Scientist: A lysine on one strand of the target sits between glutamates from the antibody's heavy and light chains. The target is PHLOEM PROTEIN 2-LIKE A9-like, from malvids: MKQNRRQWNGTRSNDPVELVQVCWLEVTGSVEVKHGKKYQIGFKISLKADAFGWGGCPVFMMAKLGKKGKYTSRKMKPLDHLGKEAAEIPDEKVEILVPEQGENQLYFGLYEVWNGKWKGGLLIHHAFIREVK

The binder is an antibody Fv, starting as: VH: QVQLVQSGAELKKPGASVKLSCKASGYTSTSNWISWVKQATGQGLEWIGEILPGDGITYYNEKFKGRATLTADKSTSTAYMELRSLRSEDSAVYFCARFDNEDLAYIWGTGTTVTVSS VL: DIQMTQSPSSLSASVGDRVTITCKASDHLGIFFAWYQQKPGQAPRLLISGGDNLATGVPSRFSGSGTGKDYTLTISSLQPEDFATYYCQQFSGSHETFGGGTKVEIK

Computed backbone of the complex, before any changes:
Amino acid sequence: MKQNRRQWNGTRSNDPVELVQVCWLEVTGSVEVKHGKKYQIGFKISLKADAFGWGGCPVFMMAKLGKKGKYTSRKMKPLDHLGKEAAEIPDEKVEILVPEQGENQLYFGLYEVWNGKWKGGLLIHHAFIREVK
Amino acid sequence: QVQLVQSGAELKKPGASVKLSCKASGYTSTSNWISWVKQATGQGLEWIGEILPGDGITYYNEKFKGRATLTADKSTSTAYMELRSLRSEDSAVYFCARFDNEDLAYIWGTGTTVTVSS
Amino acid sequence: DIQMTQSPSSLSASVGDRVTITCKASDHLGIFFAWYQQKPGQAPRLLISGGDNLATGVPSRFSGSGTGKDYTLTISSLQPEDFATYYCQQFSGSHETFGGGTKVEIK
């Protein structure tokens, strides 16, 4: 049985990363953010025409401040509703308020853990962290 | 604080149907998954299925597929579970549980006792 | 489906004892794991999320550890109000499952 895990170390790429054949999803990153600001967090992704295995599998968007911080999360609908055009997820945006003091290293991730089925054909274009008013 | 208030106890005969409700009070959201869980007297917890109320997307434990139906009414922040063709082994407490974005876990409703007897 | 093997199924202990309950998953769960307490006639109550995060309002004598497949709930000094049944839960896949439960009886 083949198990695969991807980590996004905060480095951005112009080319999408393809998950060709995996048994779970774990894409993570971190970035320093400004105190006292609110940020919207998400991913821009698409599915190839031959994508498979993403139906029936809940996906979690996770974020925290500091390595030992408590997660803010969103349990999302399965990704099989997506098409070939890149789209932002989650549909209902995840936001995090950075306190005026303390931890300002933002850790975030997109997770779908083992469900006994292989999956593939997901393209991850980039993560985004946007300051919001 | 959000609470999940479930409908009152039900007494049913074998072969009947029951429709249970689970109302979120305090504040409404269509983006939180609602799971349903069975607990027969003196037994453990058994997952029935889940629904995403905003989209109507459902998933079922195969054991209950075909007999259980999950629905939601967004306007009243209420989820429903209908269980058909009741049998004596369906006698149990039925819980709803809502995914909590802050705790990465589910918070549980008050439970509804269903008794199936001839 | 991910199977959850919880042990022991029951135990008896005295007030002040250290109690350890374990769950083993058939596949990796990561942080998609929780511990619940259920007292007679009540709904389950969240104790630990993500394997080790103590829920708000839960006494510090409760702690969780583990990642991957092996998880432990510890009660460092058992109190009379801790008489209950404890359940582990995985929610990482399309089919949520629970451990069989551990009934903790106070001697």

Colleague: That is Lys75, salt-bridged to heavy Glu50 and light Glu96. Numbering is sequential along each chain, and residues not marked heavy or light are the target's. Every structure and outcome here is predicted, not measured. Each step is compared with the incumbent, the best design so far.

Scientist: What do heavy Ile57Tyr and light His28Tyr do? The isoleucine rests against Lys77, the histidine against Trp24.

Colleague: Predicted affinity increases, and both substitutions are kept. Light Tyr28 stays against Trp24, while heavy Tyr57 reaches Pro78 as well as Lys77. The broader ring may cover that patch better, though either substitution could be responsible.

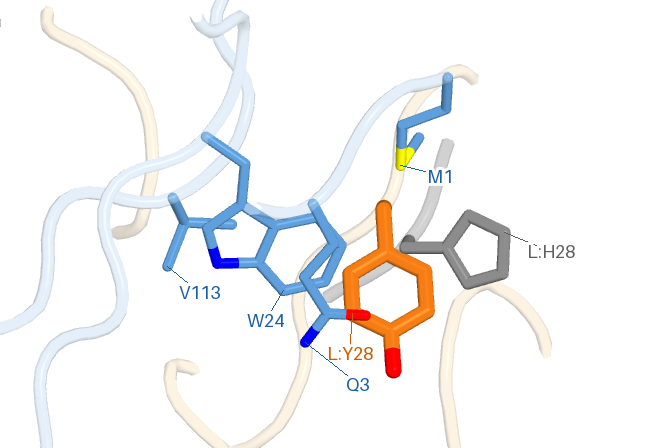
Light His28Tyr is shown near target Trp24 and Val113, with the old side chain gray, the new one orange and target residues blue. Dashes in these pictures mark polar contacts in a single prediction; the text goes by what most predictions agree on, which may be fewer bonds.

Scientist: How about heavy Asp55Tyr with heavy Tyr57Trp? The aspartate forms a salt bridge with Lys77, and the tyrosine covers Lys77 and Pro78.

Colleague: Predicted affinity decreases sharply. No reliable bound arrangement emerges, so I can only infer that losing the charge pair, or crowding large rings together, is costly.

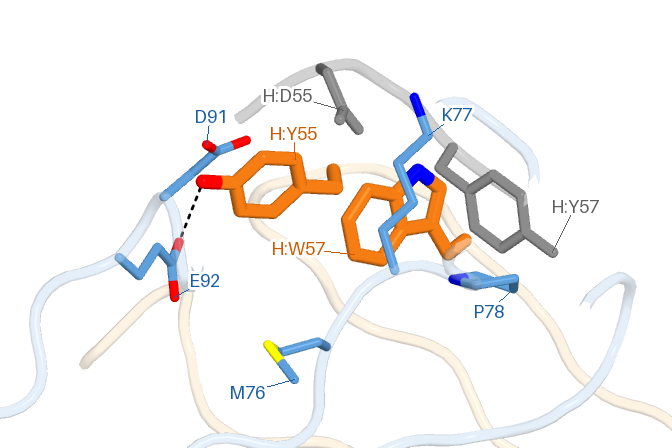
Heavy Asp55Tyr and Tyr57Trp are shown with target Lys77, Pro78 and Asp91.

Scientist: And heavy Thr30His with heavy Trp33Glu? The threonine grazes Glu92. The tryptophan lies along Lys75, Met76 and Lys77 and hydrogen-bonds to the Lys75 backbone.

Colleague: That pair decreases predicted affinity. The histidine finds no lasting contact. The glutamate keeps the backbone bond but not the packing, and heavy Phe99 loses Phe60 and Lys75. Probably the tryptophan's broad surface matters beyond its hydrogen bond.

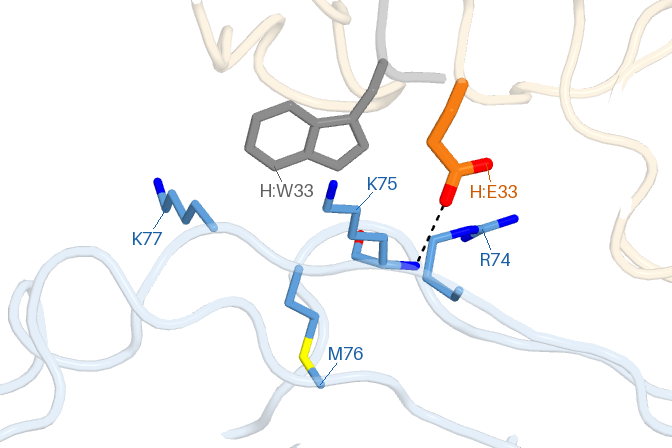
Heavy Trp33Glu appears beside target Lys75, Met76 and Lys77.

Scientist: Heavy Ser31 hydrogen-bonds to Glu92, and heavy Tyr57 still covers Lys77 and Pro78. What about heavy Ser31Asn and Tyr57Asp?

Colleague: Predicted affinity decreases. The asparagine bonds to Glu92 through its backbone, and the aspartate makes a salt bridge with Lys77. Since heavy Asp55 already pairs with that lysine, another acid may not repay the lost ring.

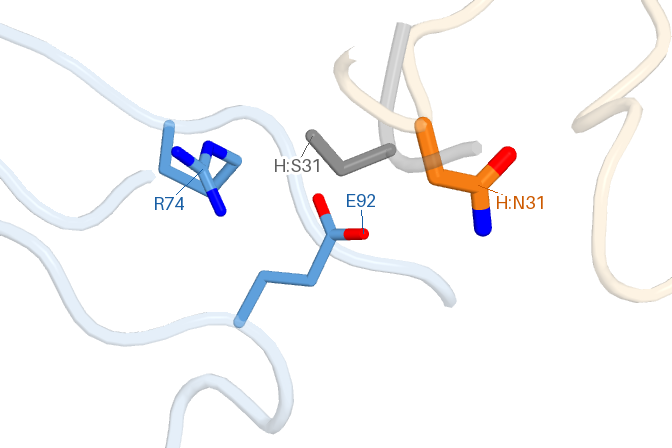
Heavy Ser31Asn is drawn with target Arg74 and Glu92.

Scientist: Take heavy Asn101Lys with light Phe32Ile. The asparagine touches Ser73 and Arg74, its backbone bonding to Ser73. The phenylalanine meets Phe60 and Val113.

Colleague: There is a large decrease in predicted affinity, with no dependable pose to inspect. A lysine might be repelled near Arg74 and Lys75, and isoleucine might fit the aromatic patch poorly.

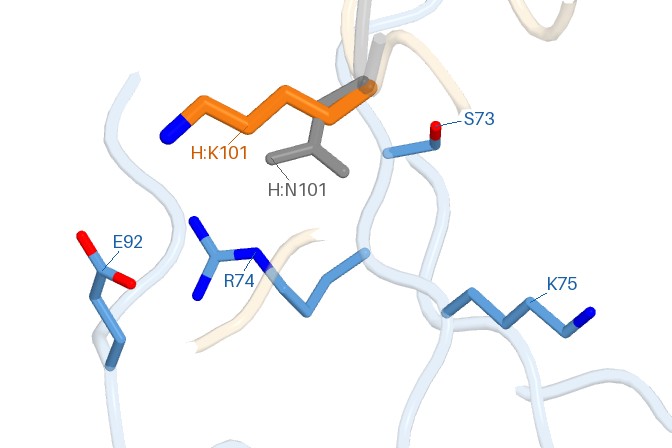
Heavy Asn101Lys is shown near target Ser73, Arg74 and Lys75.

Scientist: What of heavy Asp55Glu and light Phe32Met, at the Lys77 salt bridge and the contact with Phe60 and Val113?

Colleague: Predicted affinity decreases steeply. The glutamate keeps the bridge but comes close to the like-charged Asp91. The methionine touches Phe60, Met62 and Trp114, leaving Val113. Repulsion and the loss of a rigid ring are both plausible causes.

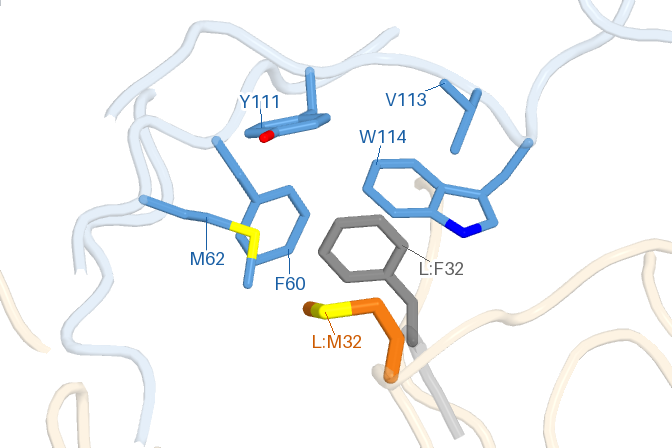
Light Phe32Met appears among target Phe60, Met62, Val113 and Trp114.

Scientist: And heavy Ser31Thr with light Tyr28Phe? The serine bonds to Glu92, and the tyrosine leans on Trp24.

Colleague: Predicted affinity is essentially unchanged, so the incumbent stays. The threonine trades the hydrogen bond for packing against Arg74 and Glu92, while the phenylalanine only brushes Val113 and Trp114. These positions may be tolerant, or the effects may cancel.

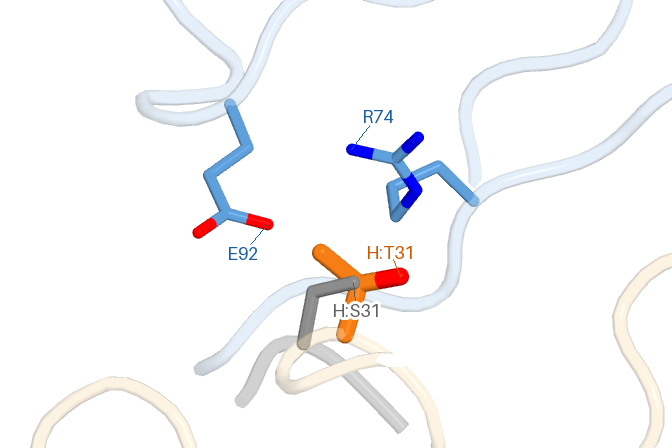
Heavy Ser31Thr is shown beside target Arg74 and Glu92.

Scientist: Suppose heavy Ser31Asn comes with heavy Leu104Phe. The serine has its Glu92 bond, and the leucine contacts Met62 and Ser73.

Colleague: This step increases predicted affinity, and both substitutions enter the incumbent. The asparagine hardly reaches Glu92, while the phenylalanine sits against Phe60 and Ser73. Heavy Trp33 and Tyr59 also gain Pro58. Aromatic packing is a likely contributor, though the phenylalanine is not tested alone.

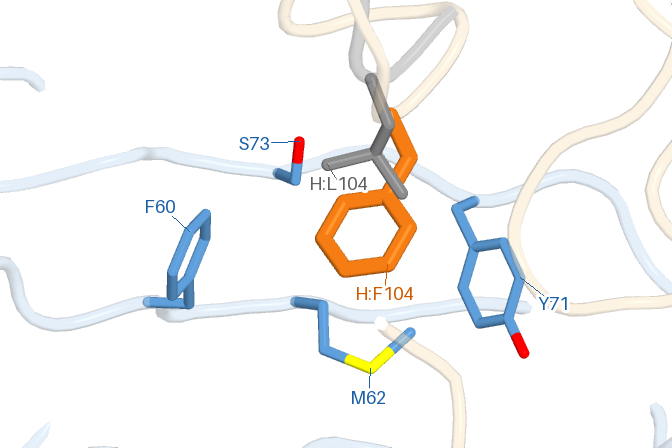
Heavy Leu104Phe is drawn with target Phe60, Met62 and Ser73.

Scientist: What follows from heavy Trp33Phe and light Phe91Leu? The tryptophan now touches Pro58 and Lys75, still with its backbone bond, and light Phe91 meets Phe60.

Colleague: A decrease in predicted affinity. Heavy Phe33 lies along Lys75, Met76 and Lys77, but its ring cannot donate that hydrogen bond. The leucine scarcely reaches Phe60, which heavy Phe104 also loses. Both the missing bond and the thinner packing probably count.

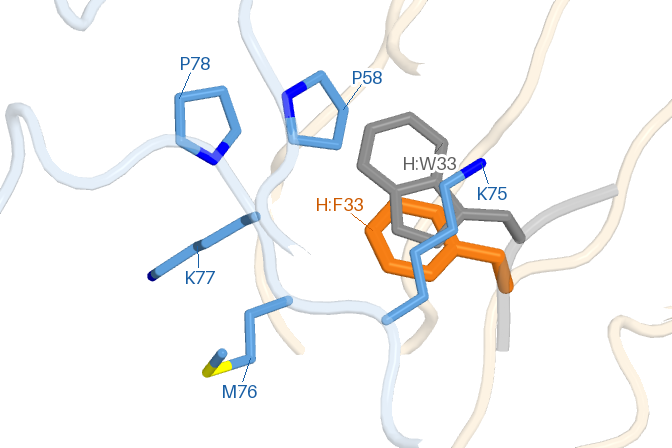
Heavy Trp33Phe appears with target Pro58, Lys75 and Lys77.

Scientist: How do heavy Asp55Asn and light Ala55Tyr fare? The aspartate pairs with Lys77, and the alanine just grazes Lys70.

Colleague: Predicted affinity decreases greatly, and the binder has no trustworthy placement. Neutral asparagine cannot form the salt bridge, which may explain it, but the bulky tyrosine could also interfere.

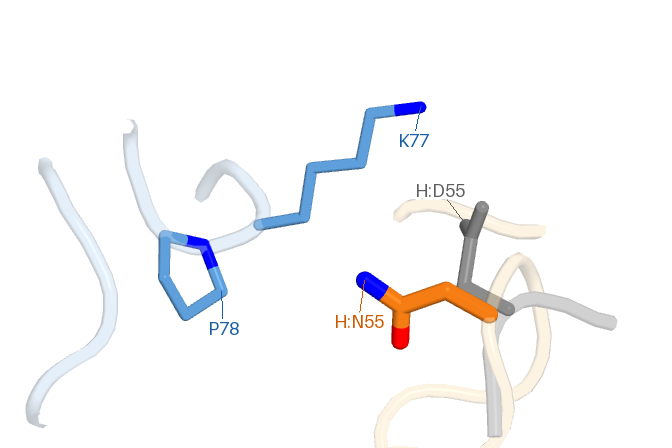
Heavy Asp55Asn is laid onto the earlier design's pose, beside target Lys77 and Pro78.

Scientist: Consider heavy Tyr57Ser and Asn101Phe. The tyrosine covers Lys77 and Pro78 and now bonds to Asp80. The asparagine pairs backbone to backbone with Ser73.

Colleague: They bring a large decrease in predicted affinity, again without a reliable pose. Serine presumably leaves the tyrosine's patch uncovered, and a large ring at heavy 101 may disturb the backbone pairing.

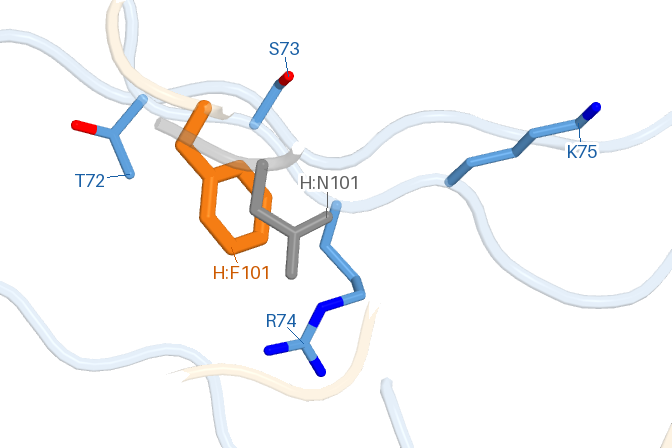
Heavy Asn101Phe is shown with target Thr72, Ser73 and Arg74.

Scientist: And heavy Phe99Leu with light Leu54Arg? Heavy Phe99 touches Phe60 and Lys75, while the backbone of light Leu54 bonds to Lys70.

Colleague: Predicted affinity decreases. Heavy Leu99 keeps only Lys75, and the arginine makes no stable contact. Light Phe91 also loses Phe60, and heavy Tyr106 loses its bond to Lys75. The smaller side chain may loosen the whole aromatic cluster.

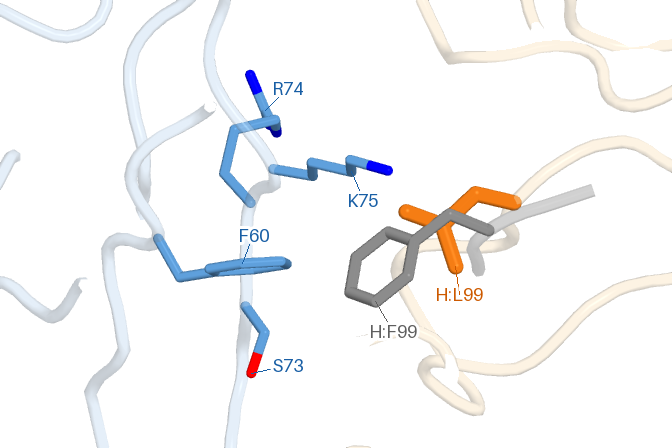
Heavy Phe99Leu is drawn near target Phe60 and Lys75.

Scientist: Light Phe32 contacts Phe60, Tyr111 and Val113, and light Ser94 touches Cys57. What happens with light Phe32Asn and Ser94Tyr?

Colleague: Predicted affinity decreases markedly, and the pose shifts. The tyrosine spreads from Gly56 and Pro58 to Lys75 and Pro78, bonding to the Met76 backbone. The asparagine touches Phe60 and Trp114. Apparently the added contacts cannot offset a displaced binder or a polar residue on the hydrophobic patch.

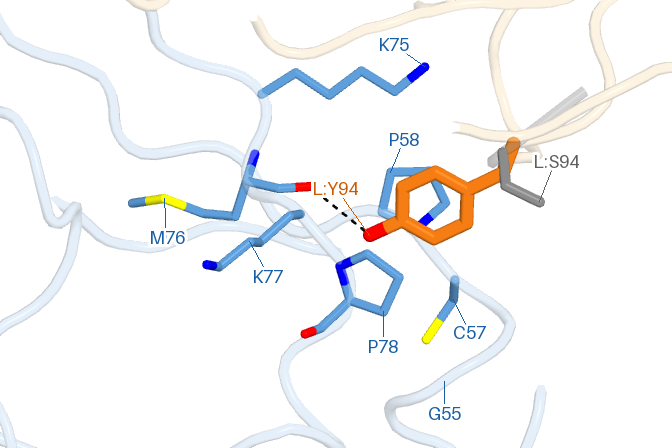
Light Ser94Tyr is shown near target Cys57, Pro58 and Met76, with the old binder laid onto the new pose.

Scientist: What about heavy Phe104Pro and light Tyr28Leu? The phenylalanine lies against Phe60 and Ser73, the tyrosine against Arg5 and Trp24.

Colleague: Together they decrease predicted affinity severely. The proline retains only Ser73, and the leucine merely skims Arg5. Losing both rings probably hurts, and proline may also distort the loop, since heavy Asn101 stops packing against Ser73.

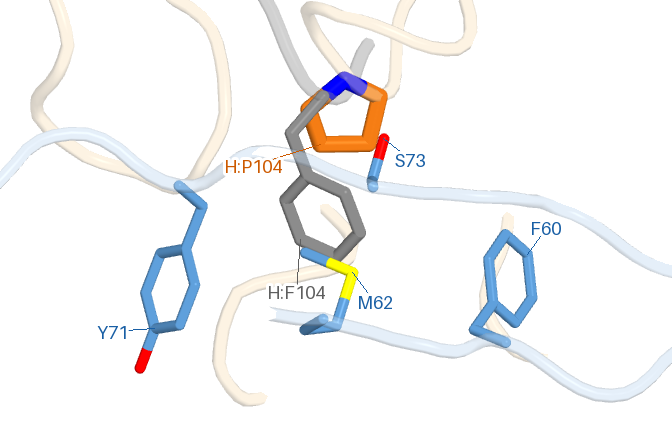
Heavy Phe104Pro appears beside target Phe60, Met62 and Ser73.

Scientist: And heavy Asp103Glu with light Ser92Gly? In the incumbent the aspartate hardly reaches Lys70, and the serine touches Val113.

Colleague: Predicted affinity increases, making this the incumbent. The glutamate forms a salt bridge with Lys70, although light Leu54 loses its bond there. The glycine lightly brushes Pro58, Phe60 and Val113. The longer acid plausibly reaches better, but the glycine may contribute too.

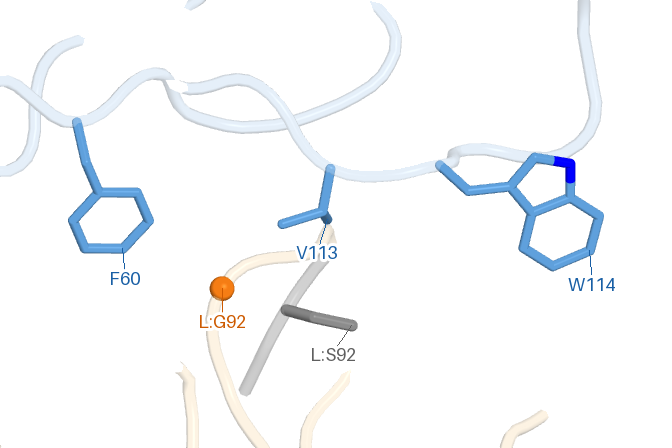
Light Ser92Gly is drawn with target Phe60, Val113 and Trp114.

Scientist: How about heavy Tyr57Ile and light Ile31Pro? The tyrosine contacts Lys77, Pro78 and Asp80, and light Ile31 meets Met62 and Tyr111.

Colleague: Predicted affinity holds about level, so neither is kept. Heavy Ile57 touches only Lys77. The proline meets Met62 and Tyr71, and light Phe32 gains Met62. Those contacts may compensate, or the tyrosine may offer little over isoleucine; the contacts don't settle it.

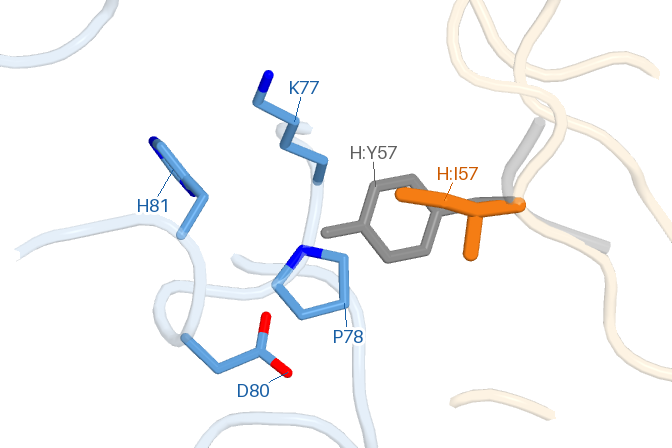
Heavy Tyr57Ile is shown near target Lys77, Pro78 and Asp80.

Scientist: Which design comes out best overall?

Colleague: The one carrying heavy Ser31Asn, Ile57Tyr, Asp103Glu and Leu104Phe with light His28Tyr and Ser92Gly. Its predicted affinity is far above the start's, and its interface is modelled with confidence: VH: QVQLVQSGAELKKPGASVKLSCKASGYTSTNNWISWVKQATGQGLEWIGEILPGDGYTYYNEKFKGRATLTADKSTSTAYMELRSLRSEDSAVYFCARFDNEEFAYIWGTGTTVTVSS VL: DIQMTQSPSSLSASVGDRVTITCKASDYLGIFFAWYQQKPGQAPRLLISGGDNLATGVPSRFSGSGTGKDYTLTISSLQPEDFATYYCQQFGGSHETFGGGTKVEIK

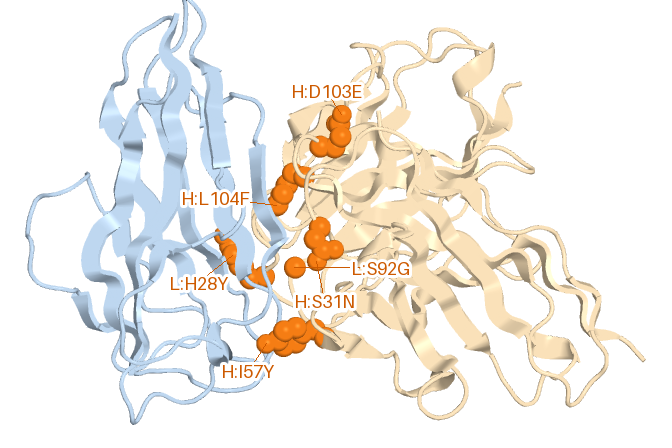
The whole final complex is shown with the target pale blue, the binder pale orange and side chains that differ from the start as orange spheres.

Scientist: So what does this target want from a binder?

Colleague: The predictions favor acids facing its lysines: heavy Glu50 at Lys75, the short heavy Asp55 at Lys77 and the longer heavy Glu103 at Lys70. They favor aromatic rings around Phe60, from heavy Phe99, light Phe32 and light Phe91, with heavy Phe104 nearby, ending up against Met62. Heavy Trp33 supplies both packing and a bond to the Lys75 backbone, while heavy Asn101 pairs with the strand at Ser73. Heavy 57 suits a packing residue such as tyrosine or isoleucine, light 28 suits a ring, and heavy 31 accepts several small polar residues.

Because the substitutions come in pairs, each preference is an inference. On that basis, the predictions argue against replacing the central rings with aliphatic or polar side chains, neutralizing or lengthening heavy Asp55, putting bulk or positive charge at heavy 101, or placing proline at heavy 104.